# Ranking nanobody variants against a Clostridium DUF7668 protein

The target is a DUF7668 domain-containing protein from Clostridium, and the sequence used here may be just one domain of it. The binder is a 123-residue nanobody.

Target sequence: MIKYELGEEMISAEKIVEKVVNSISEANYSKITEIVDNLDCLTISEIEECAEGFKSINHLERFDSYGIPCSFKPKYEYHQLKFYKWNDGKGMSCEYDLTTDGDLNDLTLMIDFYYEENMLRSVFKDLHVL

Starting nanobody: DVQLVESGGGLVQPGGSLRLSCAASGFTSSIRAMGWFRQAPGKEREFIGAITWSGGSTFYAVSVKGRFTISRDNSKNTLYLQMNSLRPEDTAVYYCAAEVLTDGEFYEFNPYWGQGTLVTVSS

In silico complex, binder last:
């Protein structure tokens, strides 16, 4: 778990998301267990198999690092990274759409964050393929 | 709000060089990365390269690697694209883009784009 100061929980959670996205970008999937506190339903082997399989099928050399500008401009409001606060106030969810060279991959990173006093507990939920 | 303004486009002969600038205003601490894209007539927008705002790591599309260099000047909030060994197929409108993290109704990325600057490489 990671400590946060009052009012800094979003910045602290963002740093976790950045590290996970960059680990996927570097194809260093075992590093994810050093970054997040828990994996939900997936093992590191399953995350690696999903990500590497996706790159192989789609002829991608890499996923972009965190924050690389996305070129997707639909007619509706779209945000590559978004945090969703839970109604019970006990945590938040993050969704981050992965890209290659600024193009969406239809692959979404999902991480949950639980507030536990002045600590965040991070859970890698899914690497979701559309 | 947030503005990106490109400049430095123009007409250049094949083999020549050109330097593009993108001045950013209003959001330096919230930028996570900036990059360059281009769009030729009748083609889809093509990624050229990007630089992370923290750490300054650069990334390039294969089509421009070794010919184009991305750099930044943090004191001026300006992104640069140095283009060398220009070819007719580099003719396009060049766009600057930034991903900015905002805390509005949601904590989210908002993409910002410049208006573009035209580069013509003509024999």
């Amino acid at each position: 778990m990671i400590k946060y100061e009052l009012g800094e929980e979003m910045i602290s959670a963002e740093k976790i998301v950045e590290k996970v996205v960059n680990s996927i970008s570097e194809a260093n999937y075992s590093k994810i267990t050093e970054i997040v506190d828990n994996l939900d339903c997936l093992t590191i082997s399953e995350i690696e198999e999903c990500a590497e399989g996706f790159k192989s099928i789609n002829h991608l050399e890499r996923f972009d690092s965190y924050g690389i500008p996305c070129s997707f401009k639909p007619k509706y409001e779209y945000h590559q990274l978004k945090f969703y606060k839970w109604n019970d106030g006990k945590g938040m969810s993050c969704e981050y759409d992965l890209t290659t060279d600024g193009d969406l991959n239809d692959l979404t990173l999902m991480i949950d964050f639980y507030y536990e006093e002045n600590m965040l507990r991070s859970v890698f939920k899914d690497l979701h393929v559309l | 709000d947030v503005q990106l303004v490109e400049s430095g486009g123009g007409l250049v002969q094949p083999g020549g060089s050109l330097r593009l600038s993108c001045a950013a205003s209003g959001f330096t601490s919230s930028i996570r990365a900036m990059g360059w894209f281009r769009q030729a007539p009748g083609k889809e927008r093509e990624f050229i390269g990007a630089i992370t705002w923290s750490g300054g790591s650069t990334f390039y599309a294969v089509s421009v690697k070794g010919r184009f260099t991305i750099s930044r000047d943090n004191s001026k909030n300006t992104l640069y694209l140095q283009m060398n060994s220009l070819r007719p197929e580099d003719t396009a409108v060049y766009y600057c883009a930034a991903e900015v993290l905002t805390d509005g109704e949601f904590y989210e990325f908002n993409p910002y784009w410049g208006q573009g600057t035209l580069v013509t490489v003509s024999s």

The site centers on the target's loop residues S65 to S71 and K73, along with a stretch that runs from E77 and H79 into a strand at L81, K82 and F83. Helical target residues such as M10, E14 and E18 also contribute. Numbering is sequential along each chain and follows no antibody scheme.

All structures and outcomes here are computed predictions, and none comes from an experiment. Each mutant changes one nanobody residue in the running best, which is initially the starting design.

1. Q: Y107, in the nanobody's CDR3, rests against target M10 and F83 and makes a backbone-to-backbone hydrogen bond with F83. What does Y107I do? A: The mutant ranks far worse and is set aside. It has no reliable modelled position on the target, so its contacts are unknown. Isoleucine is hydrophobic, but it probably cannot replace the broad face of the ring.

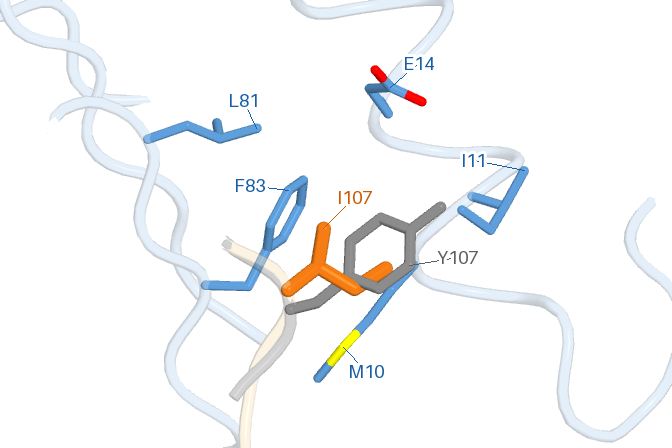
Y107I near target M10, E14 and F83, with the old side chain in gray, the new one in orange and target residues in blue. Here and below, any dashes link polar atoms that lie close in one sampled model; some don't hold up in repeat predictions, and the text doesn't count them.

2. Q: Y107T replaces the same ring, beside target M10 and F83, with a small side chain that keeps a hydroxyl. How does it compare? A: It ranks worse than the running best, so Y107 stays. Its placement is also uncertain. Both substitutions suggest that the aromatic ring matters, though the contacts do not explain why threonine costs less than isoleucine.

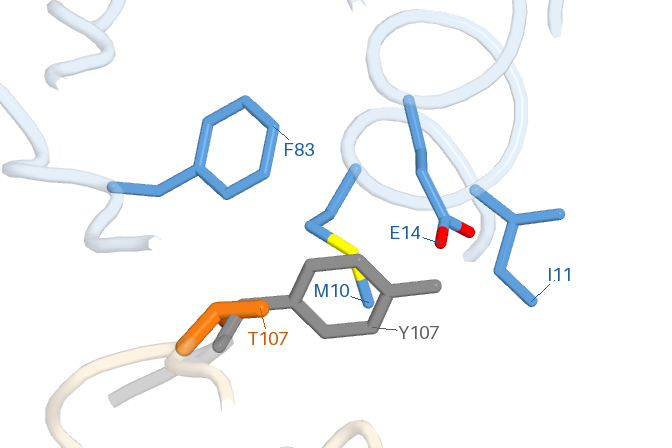
Y107T with target M10, I11, E14 and F83.

3. Q: A33 in CDR1 lies against target G67. What happens with A33D, which adds bulk and a negative charge? A: The design ranks far worse, and alanine is kept. No dependable complex emerges. A carboxylate pressed against the target's loop would likely shed water without gaining a positive partner in return.

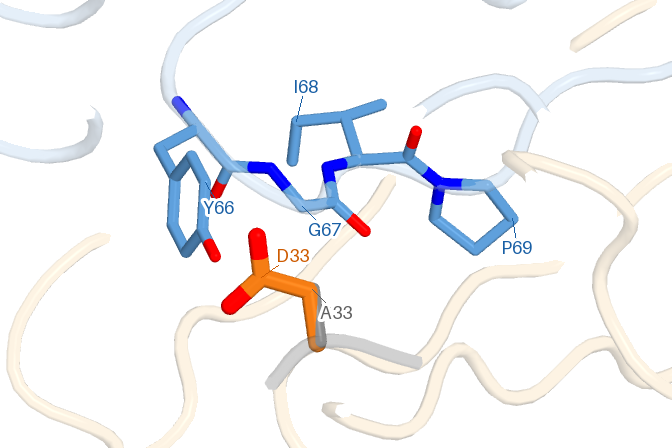
A33D laid onto the earlier design's pose, beside target Y66, G67, I68 and P69.

4. Q: A97, at the base of CDR3, touches target P69. How does the larger hydrophobic side chain of A97L fare? A: This mutant ranks worse and is dropped. The prediction leaves its contacts unresolved, but a reasonable guess is that leucine reaches too far for the space beside the target's proline.

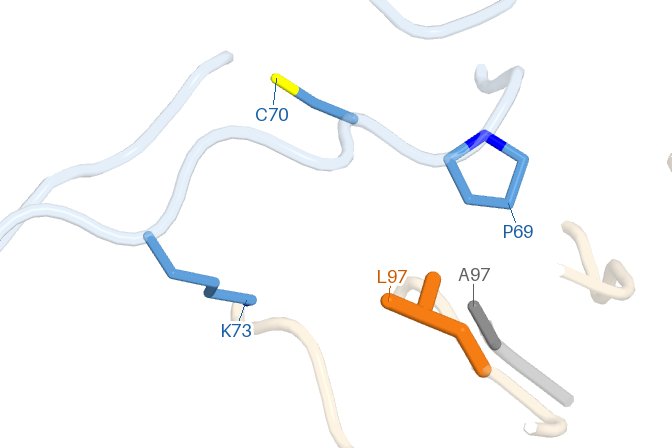
A97L with target P69, C70 and K73.

5. Q: F59 in CDR2 leans on target S65 and I68. What is the effect of F59Y, which adds a hydroxyl to the ring? A: Tyrosine ranks worse, so F59 remains. The modelled arrangement is too uncertain to interpret. The hydroxyl may be awkward to accommodate at a contact that a purely nonpolar ring already serves.

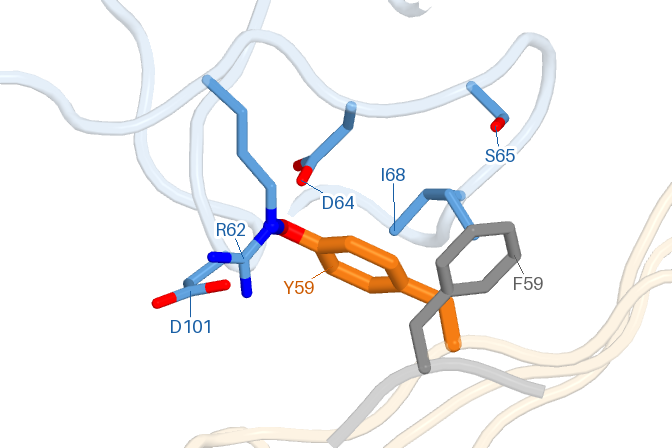
F59Y among target R62, D64, S65, I68 and D101.

6. Q: E108 in CDR3 hydrogen-bonds to target H79 and touches both H79 and K82, but it also sits near the like charge of target E77. What does reversing its charge with E108K do? A: The reversal ranks worse, and glutamate stays. There is no trustworthy view of the new contacts. Any relief near target E77 is perhaps outweighed by disturbing the H79 hydrogen bond and placing a positive charge beside K82.

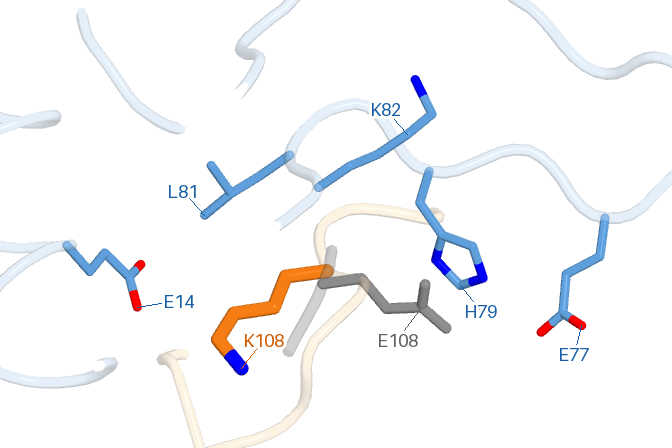
E108K with target E77, H79, L81 and K82.

7. Q: A97D puts a short acidic side chain where alanine meets target P69. Where does it rank? A: It ranks far worse, leaving the running best unchanged. The nanobody cannot be placed with confidence. Proline's ring offers nothing to offset a charge, so aspartate probably suits this spot even less than bulky leucine does.

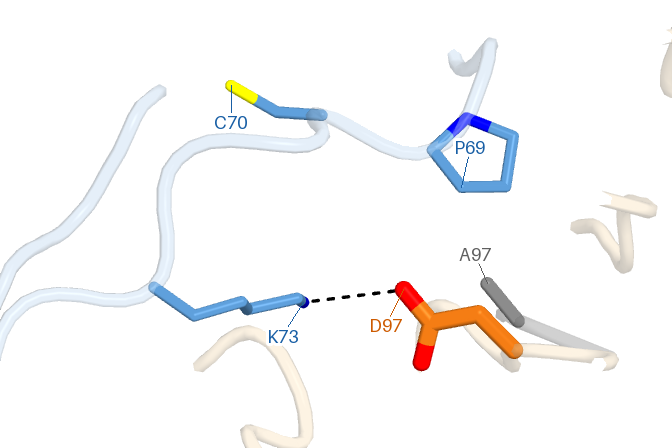
A97D with target P69, C70 and K73.

8. Q: L101 in CDR3 lies along target E14. What follows when L101G removes the side chain? A: The result ranks far worse, and leucine is retained. No clear binding geometry is predicted. Glycine gives up the side-chain contact and may also loosen CDR3, but this mutant cannot separate those effects.

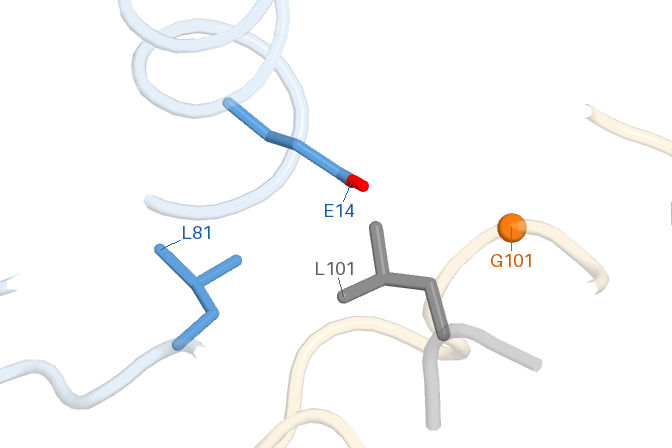
L101G near target E14 and L81.

9. Q: F109 in CDR3 nestles among target Y66, G67, L81 and Y96, while its backbone hydrogen-bonds to target H79 and L81. How does F109H do? A: Histidine ranks far worse and is not carried forward. Its contacts cannot be read reliably. The smaller, more polar ring is likely a poor match for a patch built largely of leucine and tyrosine.

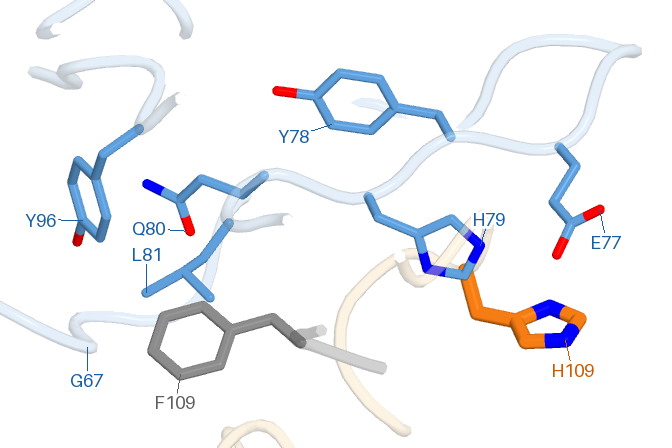
F109H laid onto the earlier design's pose, with target G67, H79, L81 and Y96.

10. Q: A50 in CDR2 touches target I68. What comes of A50Y, which swaps a methyl group for a large ring? A: The mutant ranks worse, so A50 stays. Its position on the target is unsettled. Nanobody F47 and F59 already contact the same isoleucine, and there may be no room for another ring.

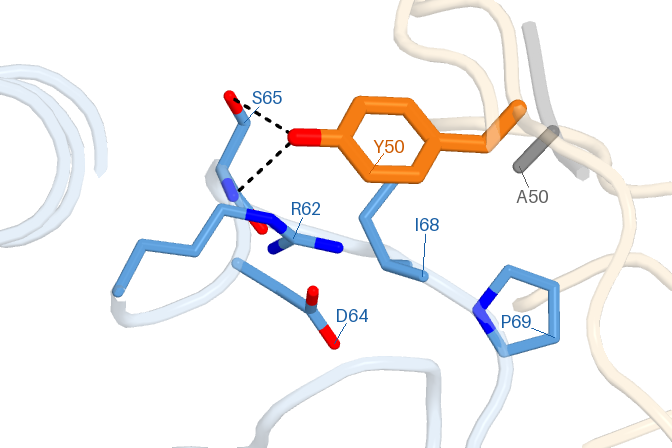
A50Y with target R62, S65, I68 and P69.

11. Q: R32 in CDR1 forms a salt bridge with target E14 and rests against target Y66. How does R32Y compare? A: It ranks worse, and arginine is kept. The prediction gives no firm picture of the complex. Tyrosine could in principle lie against target Y66, but it has no positive charge to offer E14, which plausibly explains the drop.

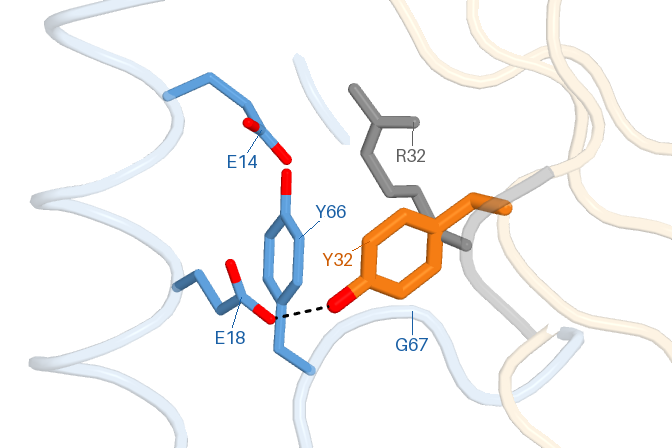
R32Y with target E14, E18, Y66 and G67.

12. Q: A97P replaces the alanine touching target P69 with a residue whose side chain closes onto its own backbone. What does that do? A: This mutant ranks better and becomes the running best. P97 still touches target P69. Elsewhere, nanobody R32 gains packing against target E14, A33 reaches target P69, and R45 hydrogen-bonds to the backbone of target S71. Nanobody E99 and F109 lose contact with target G67, and F109 also leaves target Y96. Proline is more compact than leucine and lacks aspartate's charge, so it may fit the space while steadying the base of CDR3.

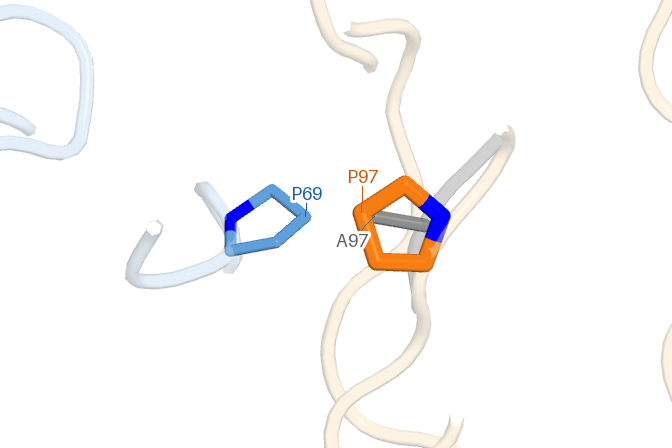
A97P beside target P69.

13. Q: In the running best, now carrying A97P, F106 in CDR3 lies against target K82. What is the effect of enlarging its ring with F106W? A: Tryptophan ranks far worse and is discarded. No reliable placement shows where it goes. Its double ring may crowd the target's strand, and it brings no opposite charge to pair with the lysine.

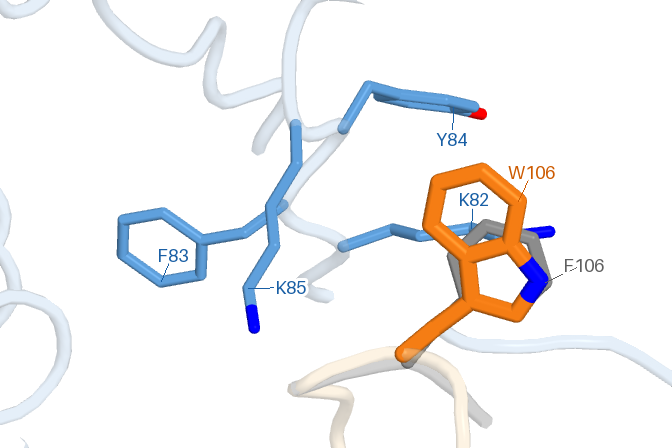
F106W with target K82, F83, Y84 and K85.

14. Q: With A97P in place, nanobody F59 touches target I68. How does F59Y fare in this background? A: Once again it ranks worse, and phenylalanine stays. This time the contacts can be read: Y59 keeps target I68 and also reaches target R62. The added contact does not explain the drop, although partly burying the hydroxyl may cost more than that contact returns.

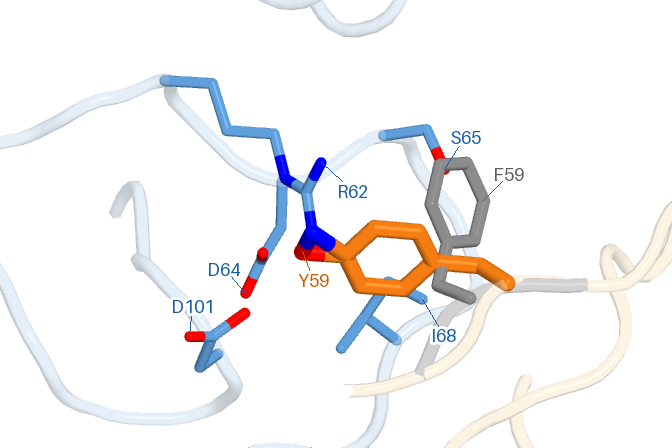
F59Y in the A97P background, with target R62, S65, I68 and D101.

15. Q: F106E trades the ring lying against target K82 for a flexible acidic side chain. What happens? A: The mutant ranks better and takes over as the running best. E106 forms a salt bridge with target K82, while nanobody F37 loses its contact with target P69. Taken with the tryptophan result, this suggests that pairing with the lysine's charge is worth more here than covering it with a ring.

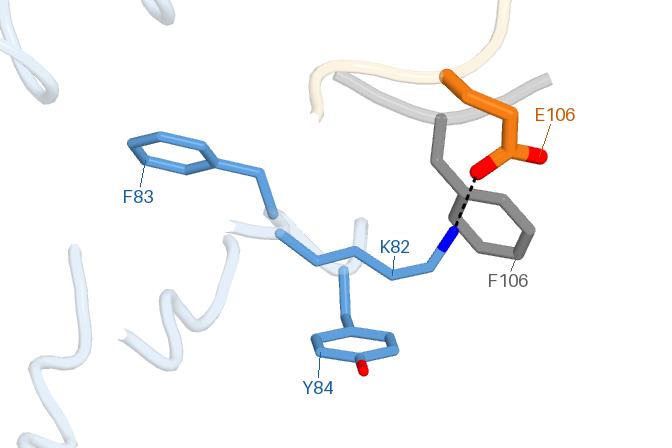
F106E with target K82, F83 and Y84.

The best design overall carries A97P and F106E. It ranks far better than the start, and its interface is predicted with moderate confidence.

Final nanobody: DVQLVESGGGLVQPGGSLRLSCAASGFTSSIRAMGWFRQAPGKEREFIGAITWSGGSTFYAVSVKGRFTISRDNSKNTLYLQMNSLRPEDTAVYYCPAEVLTDGEEYEFNPYWGQGTLVTVSS

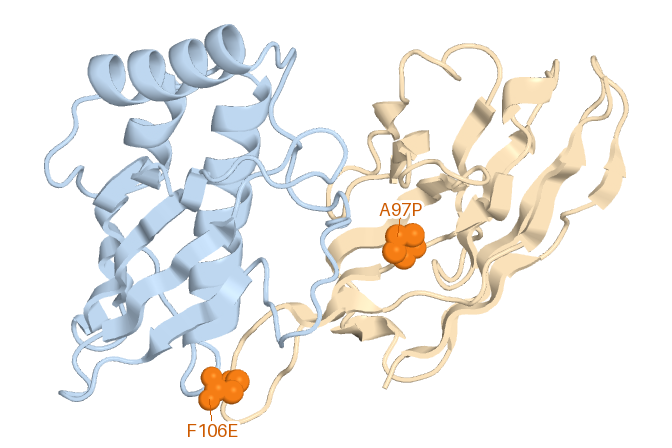
The whole final complex, with the target in pale blue, the nanobody in pale orange and the side chains changed by A97P and F106E as orange spheres.

Along the target's strand, the predictions favor a CDR3 that mixes acids and aromatic rings. Nanobody E106 and E108 form salt bridges with target K82, and E108 also hydrogen-bonds to target H79. Y107 covers target M10 and F83 and hydrogen-bonds to target E14, while F109 sits against target Y66 and L81. Both aromatic residues also pair their backbones with the strand.

Against the target's G67 to P69 loop, they favor compact, uncharged side chains: alanine at nanobody positions 33 and 50 and proline at 97, with phenylalanine at 59 beside target I68. Near target E14, they prefer arginine to tyrosine at nanobody position 32, and leucine to glycine at 101, although L101 is not among the final contacts. Nanobody W53 and S54 reach target E18, and framework residues F37, R45, F47 and W113 meet the target's loops, but no mutant tests these positions.

The changes to avoid in the nanobody, by these predictions, are negative charge at 33 or 97, bulky side chains at 50 or 97, tryptophan at 106, positive charge at 108, loss of the ring at 107, and more polar rings at 59 or 109.